# A Helical Minibinder for Sigma-24

The target is RNA polymerase subunit sigma-24 from Actinomycetes, or possibly one domain of it. Sigma factors direct bacterial RNA polymerase to promoters.

Target sequence: MQDEQDDDGPLWTRARSNDGTAFAELFDRHRPRVYRRALSLLGDVHDAEDVTAAAFYELWRKRRTVPLVAGSVLPWLLVTAVNLGRNSRRAAARYRKLLDRLPREEEHVDPVDPADAEVRQRLEESLRGLSPTDAALLVLTTLEDLPVWQAAAAVGLQPPAARVRLHRVRKRLRADLHDLDPTLRSAPGGTA

Starting binder, 63 residues: SVEEIKEKFREKIKEKKGRMTEEEKKELIQEIYDTIDELVEKGELTKLEGIEFIKLLPAILNN

Structure prediction before any mutation:
């Protein structure tokens, strides 16, 4: 978390004591980052807005128990948004599997990028197989660039345990995508 | 509706505002937040609307 290492401490103390103004300031401070992450995971503006609101509402509901991580509520919010978004992603994946069993007119039209679609589907299947903790660790360290100790704290683990899990997750993901790796890295924007 | 809920909170606050101790004010605030939580749980408010009510309460109390 390189950009928004604001000290939430004073605001969080007030918000935990039912100060709605302090909560509003925390919402304004962190909403853009939480929304951006939700949107990148879900690919849908409406779902991203819903997940973002749900994450902040959970923060409010649990305000007496949520700890700061490195002086910030943002890591907790990101974990929560990832977990909420995984539920939505699972619903979308179930819908996509149902459609895959039906004849599709879109296969008679050239797909935009079949290599990208296969990679996305393989990635979604690999992510769906992860525990909520492992998925959160992966997102926080790989997409949010948090140091492992900070991501570990956000999910309630000690850093050595988080490192072991993250190593396993990355190894599994790398293996799952092995036969598509050159397509993902070497093809400029896919099949252009 | 959001406007009906705002009016209910204003009425509840008006009933007590002129004679509240700080302890009574804290209890009223908690009671209103519990009501917001119930309305969100029932689906009568969205979670975003619940957040907006939480943010508005200090301004309503300062009337």
């Amino acid at each position: 978390m390189q950009d928004e290492q604001d000290d939430d401490g004073p605001l969080w103390t007030r918000a935990r004591s039912n100060d709605g103004t302090a909560f509003a300031e925390l919402f304004d401070r962190h909403r853009p980052r939480v929304y951006r992450r939700a949107l990148s995971l879900l690919g849908d503006v409406h779902d991203a807005e819903d997940v973002t609101a749900a994450a902040f509402y959970e923060l409010w509901r649990k305000r007496r128990t949520v700890p700061l991580v490195a002086g910030s509520v943002l890591p907790w919010l990101l974990v929560t948004a990832v977990n909420l978004g995984r539920n939505s992603r699972r619903a979308a994946a179930r819908y996509r599997k149902l459609l895959d069993r039906l004849p599709r007119e879109e296969e008679h039209v050239d797909p935009v990028d079949p290599a990208d679609a296969e990679v996305r589907q393989r990635l979604e299947e690999s992510l769906r197989g992860l525990s909520p903790t492992d998925a959160a660790l992966l997102v926080l360290t790989t997409l949010e660039d948090l140091p492992v100790w900070q991501a570990a704290a956000a999910v309630g683990l000690q850093p050595p345990a988080a490192r072991v899990r993250l190593h396993r997750v990355r190894k599994r993901l790398r293996a799952d995508l092995h036969d598509l790796d050159p397509t993902l890295r070497s093809a400029p924007g896919g099949t252009a | 509706s959001v406007e009906e809920i705002k009016e209910k909170f204003r009425e509840k606050i008006k009933e007590k505002k002129g004679r509240m101790t700080e302890e009574e004010k804290k209890e009223l605030i908690q009671e209103i937040y519990d009501t917001i939580d119930e309305l969100v749980e029932k689906g009568e408010l969205t979670k975003l609307e619940g957040i907006e009510f939480i943010k508005l309460l200090p301004a309503i109390l300062n009337n």

The site spans two helical stretches of the target and their adjoining loops. Phe23, Phe27, Ala53, Phe56, Tyr57 and Trp60 form a largely aromatic patch, bordered by polar Asn18 and Arg61. The binder meets it with helices 2 and 3.

All structures and outcomes here come from computation, not from measurement. Each candidate modifies the working design, the best so far. Swaps are always in the binder, and their contact partners belong to the target.

## Candidate 1: K26Q+A59I

Neither Lys26 in helix 2 nor Ala59 in helix 3 touches the target steadily. Against the starting design, the variant is predicted to bind tighter, and it becomes the working design. Gln26 only brushes Ser17 and Ile59 finds no lasting partner, so contacts hardly explain the gain.

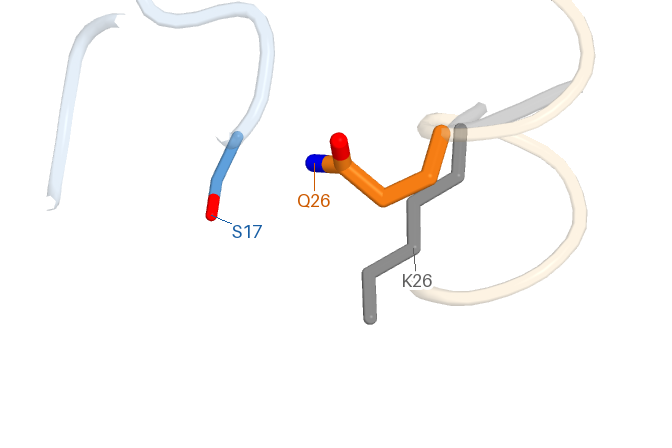
K26Q beside target Ser17, with the old side chain gray, the new one orange and the target blue. Here and below, any dashes link polar atoms that lie close in one sampled model; only those that persist from model to model count as bonds in the text.

## Candidate 2: I54M+P58Y

In helix 3, Ile54 rests against Phe23, Tyr57 and Trp60, and Pro58 against Gly20 and Thr21. For this binder, the pair greatly hinders predicted binding. No reliable binding arrangement emerges. Either the longer methionine or the bulky tyrosine may crowd the interface.

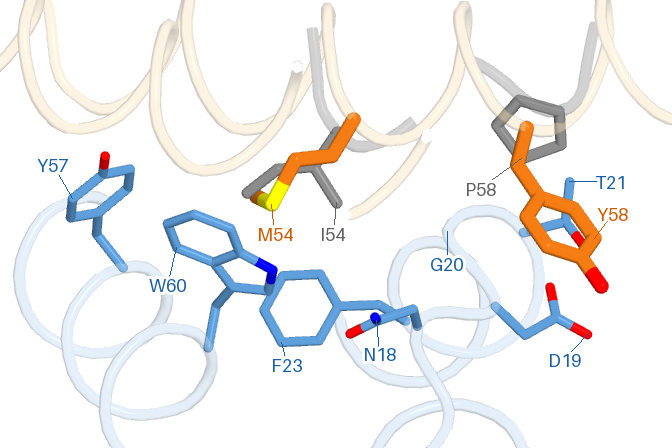
I54M+P58Y with target Gly20, Thr21, Phe23, Tyr57 and Trp60.

## Candidate 3: Y33F+I54K

Tyr33 in helix 2 lies against Asn18 and Trp60 and hydrogen-bonds to the Gly20 backbone, while Ile54 meets the aromatic patch. The change seems to hurt badly in the model, leaving the binder's placement uncertain. Losing the hydroxyl and burying a charge are both plausible costs.

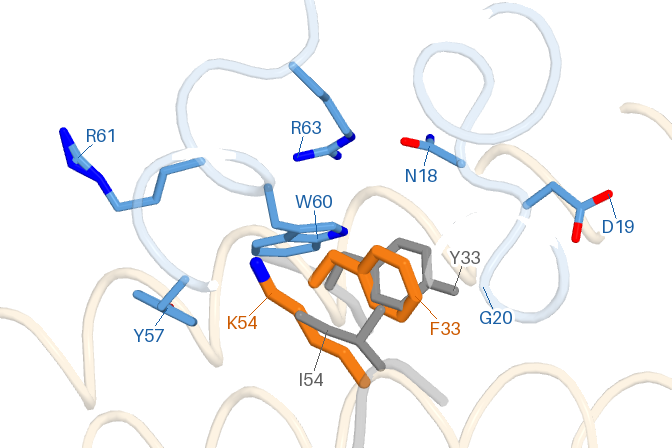
Y33F+I54K laid onto the earlier design's pose, near target Asn18, Gly20, Tyr57 and Trp60.

## Candidate 4: I29H+I54W

Ile29 in helix 2 grazes Asn18, and Ile54 sits among Phe23, Tyr57 and Trp60. With both swaps in the binder, computed affinity falls sharply. The complex has no dependable geometry. Tryptophan may be too large for this space, although the histidine could share the blame.

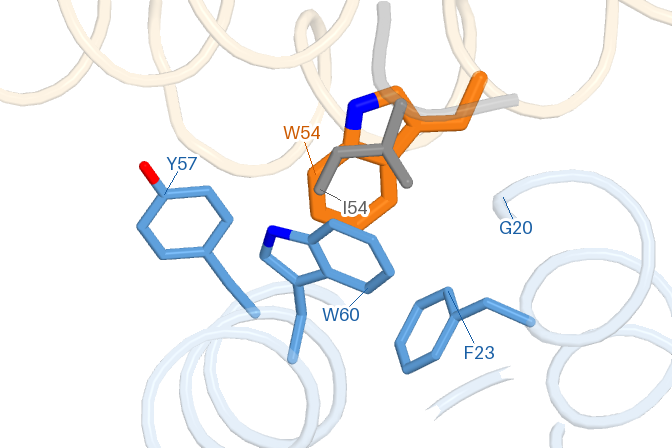
I54W with target Gly20, Phe23, Tyr57 and Trp60.

## Candidate 5: D37I+K47F

Asp37 in helix 2 hydrogen-bonds to Tyr57, and Lys47 in helix 3 lies along Ala54 and Tyr57. The expected effect is much weaker binding, and the binder cannot be placed with confidence. Isoleucine cannot accept the hydrogen bond, and the rigid phenylalanine may also fit poorly.

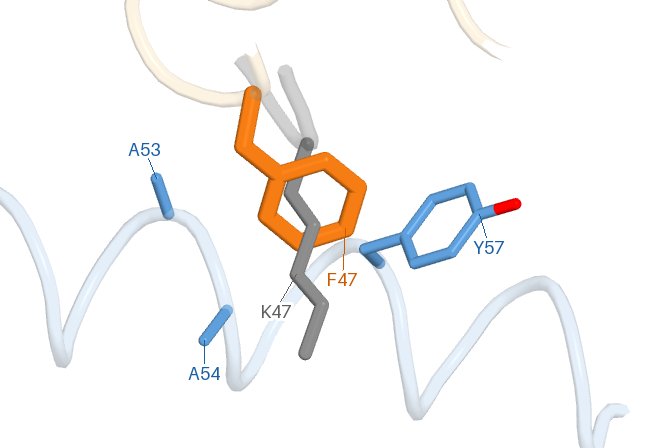
K47F with target Ala53, Ala54 and Tyr57.

## Candidate 6: E41D+K47H

Glu41 in helix 2 has no steady partner, whereas Lys47 contacts Ala54 and Tyr57. The variant's modelled grip is tighter than before, and both swaps are kept.

Asp41 forms a salt bridge with Arg61, and His47 adds Ala53 to its neighbors. Elsewhere, binder Gln30 loses a hydrogen bond to Arg64, Leu48 eases off Ala53, and Ile54 leaves Phe23. The shorter acid may position its charge better, or the ring may pack better, enough to outweigh those losses.

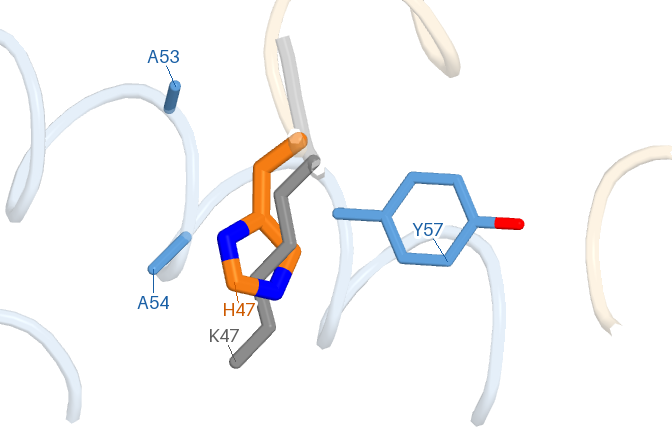
K47H with target Ala53, Ala54 and Tyr57.

## Candidate 7: L57I

The binder's Leu57, in helix 3, makes no persistent target contact. Compared with the working design, the variant is predicted to bind tighter, so it is carried forward. Ile57 also stays clear of the target. The contacts offer no explanation, though altered packing within the binder is possible.

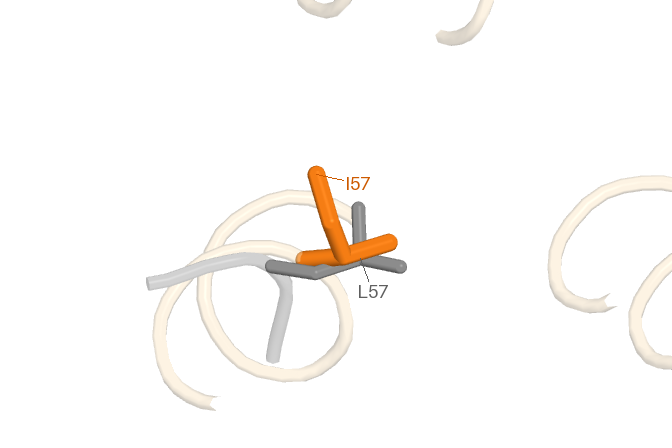
L57I, with no target residue close enough to draw.

## Candidate 8: Q26K

This swap returns Gln26, which skims Ser17, to lysine. For this binder it is computed to be about neutral, and Gln26 stays. Lys26 has no steady partner, so the Ser17 contact looks dispensable. This hints that A59I mattered more in the first candidate, though the surrounding sequence has since changed.

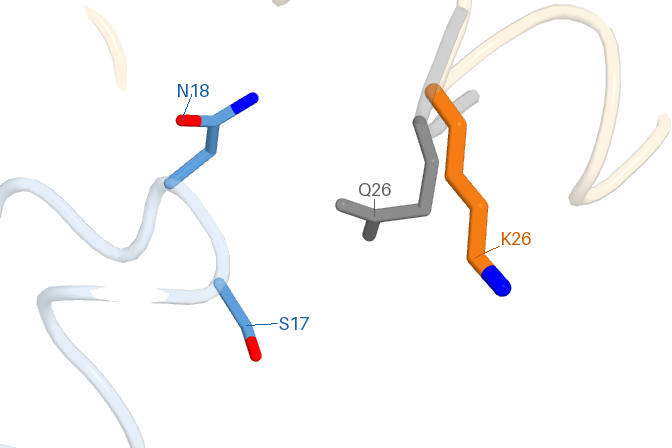
Q26K with target Ser17 and Asn18.

## Candidate 9: Y33L

Tyr33 now hydrogen-bonds to the backbones of Asn18 and Gly20 while resting against Asn18 and Trp60. The swap seems to hurt predicted binding severely. Leu33 keeps those packing partners, and binder Ile51 gains contact with Tyr57, but the backbone hydrogen bonds vanish. Nonpolar contact alone apparently cannot replace a ring that delivers a hydroxyl to the target's main chain.

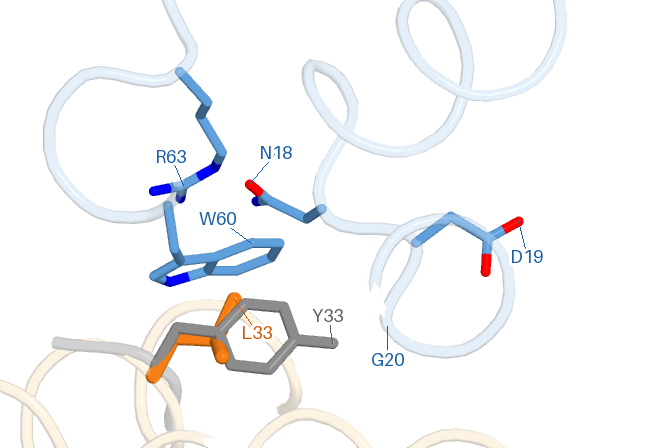
Y33L with target Asn18, Gly20 and Trp60.

## Candidate 10: Q30H+D37L

In helix 2, Gln30 hydrogen-bonds to Asn18 and once again to Arg64, while Asp37 bonds to Tyr57. When these swaps go in, predicted affinity drops steeply, and no trustworthy pose remains. Leucine cannot replace the acid's hydrogen bond, and histidine may not match glutamine's reach.

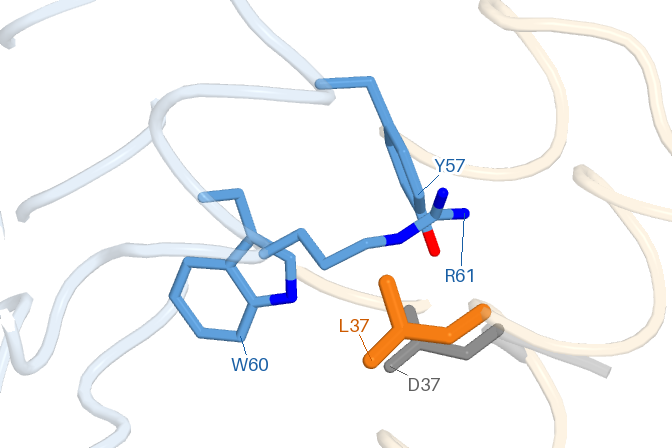
D37L laid onto the earlier design's pose, near target Tyr57, Trp60 and Arg61.

## Candidate 11: D41E+H47K

This reversal replaces Asp41, paired with Arg61, and His47, which covers Ala53, Ala54 and Tyr57. The expected effect is weaker binding. The salt bridge and position 47's contact with Ala53 disappear, although binder Ile51 regains Tyr57 and Ile54 regains Phe23. This supports the earlier gain without separating the two swaps.

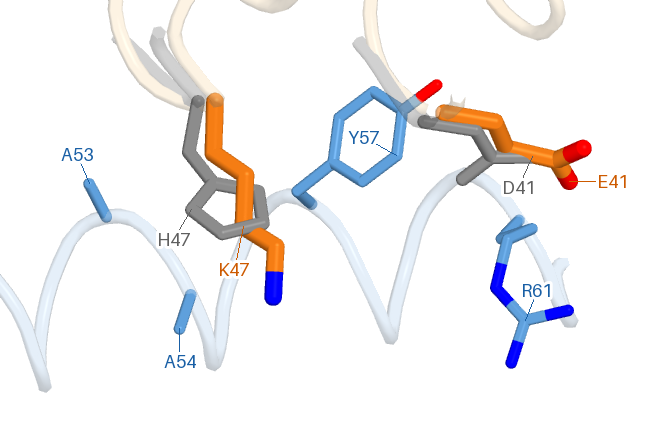
D41E+H47K with target Ala53, Ala54, Tyr57 and Arg61.

## Candidate 12: K55N+I59T

In helix 3, Lys55 leans on Ala24 and Ile59 just reaches Thr21. The variant's computed grip is about as tight as before, and it is not adopted. Both new residues keep those contacts, while binder Pro58 loses Thr21. This edge of the site seems to tolerate small polar side chains.

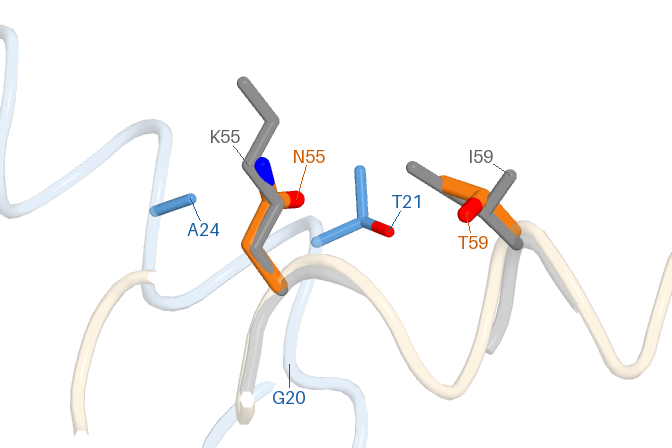
K55N+I59T with target Gly20, Thr21 and Ala24.

## Candidate 13: H47S+K55A

His47 contacts Ala53, Ala54 and Tyr57, and Lys55 contacts Ala24. The variant is predicted to bind about as well as the working design, which stands. Ser47 keeps both alanines but loses Tyr57, and Ala55 lightly touches Gly20, Thr21 and Ala24. Unless the swaps offset each other, neither the ring nor the lysine's charge appears essential.

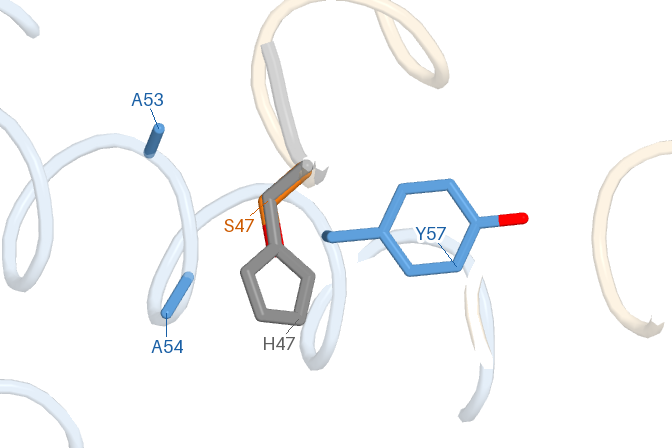
H47S with target Ala53, Ala54 and Tyr57.

## Candidate 14: I51A

Ile51 in helix 3 nestles among Phe23, Phe27, Ala53 and Phe56. For this binder, the swap strongly hinders modelled binding. Ala51 only grazes Phe23, Phe27 and Tyr57, while binder Leu48 settles onto Ala53 and Pro58 loses Thr21. A methyl group probably leaves the hydrophobic pocket underfilled.

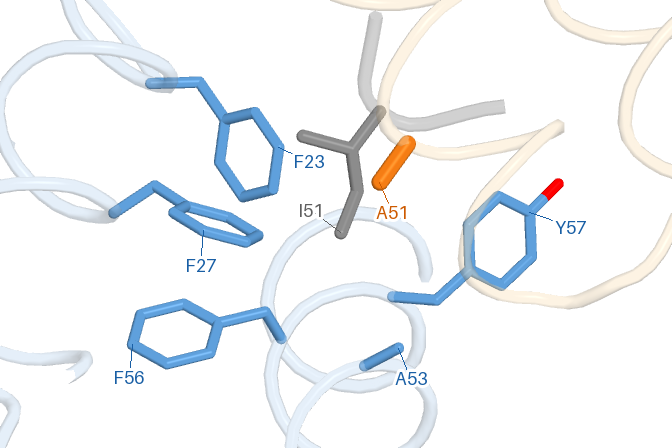
I51A with target Phe23, Phe27, Ala53, Phe56 and Tyr57.

## Candidate 15: I59V

Ile59 makes only glancing contact with Thr21. The swap seems to do little to predicted binding and is not kept. Val59 has no steady partner, and binder Pro58 also parts from Thr21, suggesting that these contacts contribute little.

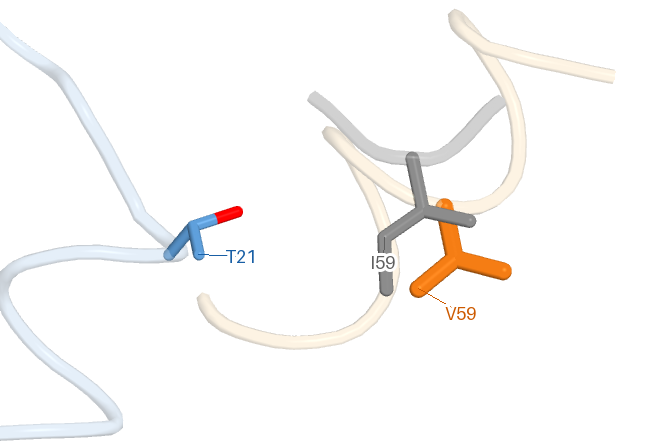
I59V with target Thr21.

## Candidate 16: Y33K+L48Y

Tyr33 engages Asn18, Gly20 and Trp60, while Leu48 in helix 3 brushes Phe27 and Ala53. With this pair in place, computed affinity falls greatly, and the binder finds no convincing position. The result for Y33L makes the loss of Tyr33 a likely cause, but crowding by Tyr48 cannot be excluded.

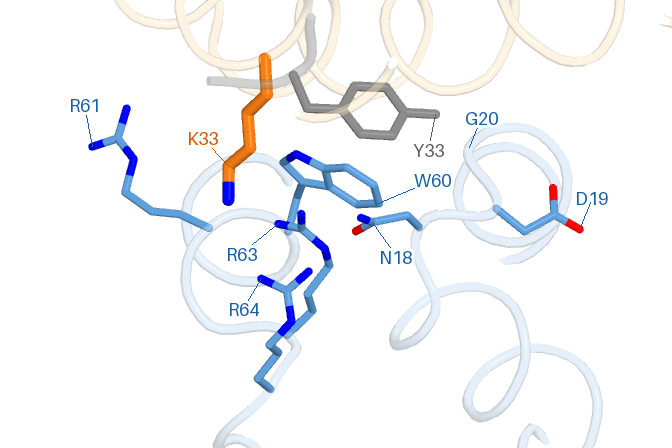
Y33K laid onto the earlier design's pose, near target Asn18, Gly20 and Trp60.

## Candidate 17: P58V

Pro58 sits against Gly20 and Thr21. Binding is expected to become neither appreciably stronger nor weaker, and proline stays. Val58 retains only Thr21, so a compact side chain may suffice here without proline's ring.

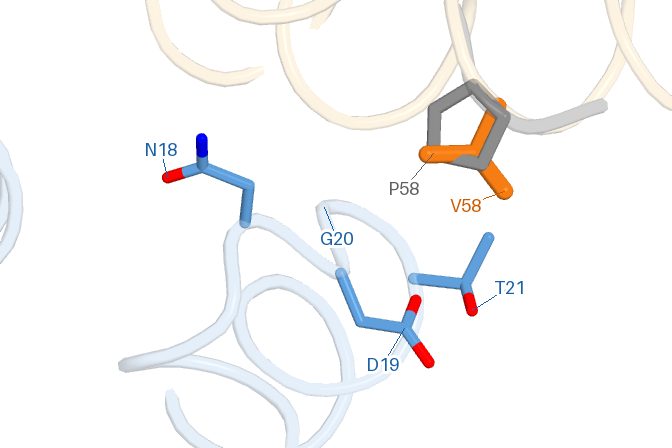
P58V with target Asn18, Asp19, Gly20 and Thr21.

## The resulting design: K26Q+E41D+K47H+L57I+A59I

The best design overall is candidate 7. It is predicted to bind far better than the starting binder, with a confidently modelled interface.

Final sequence: SVEEIKEKFREKIKEKKGRMTEEEKQELIQEIYDTIDELVDKGELTHLEGIEFIKLIPIILNN

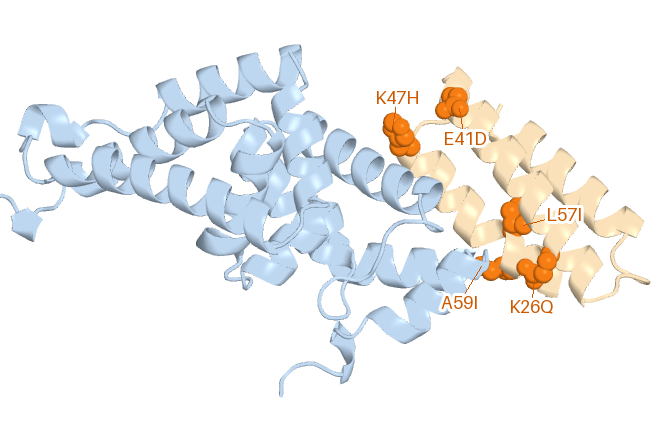
The final complex, with the target pale blue, the binder pale orange and side chains that differ from the start as orange spheres.

## What this target wants from a binder

The predictions favor a filled hydrophobic center bordered by hydrogen bonds. Single swaps make the clearest case for binder Ile51, whose branched side chain occupies the phenylalanine-lined pocket, and Tyr33, which both packs against target Trp60 and bonds to the Asn18 and Gly20 backbone.

Paired swaps suggest, less directly, keeping a medium-sized aliphatic residue at binder position 54, against target Tyr57 and Trp60. They also favor polar groups along helix 2: Gln30 for target Asn18 and Arg64, Asp37 for Tyr57, and Asp41 for Arg61. Asp41 is favored together with binder His47, although serine appears tolerable at 47. Binder Ile57 helps without touching the target, while positions 26, 55, 58 and 59 allow some variety.

The predictions disfavor shrinking Ile51 or replacing Tyr33. They also warn against combinations that put a longer, bulkier or charged side chain at binder position 54, or a nonpolar one at 37.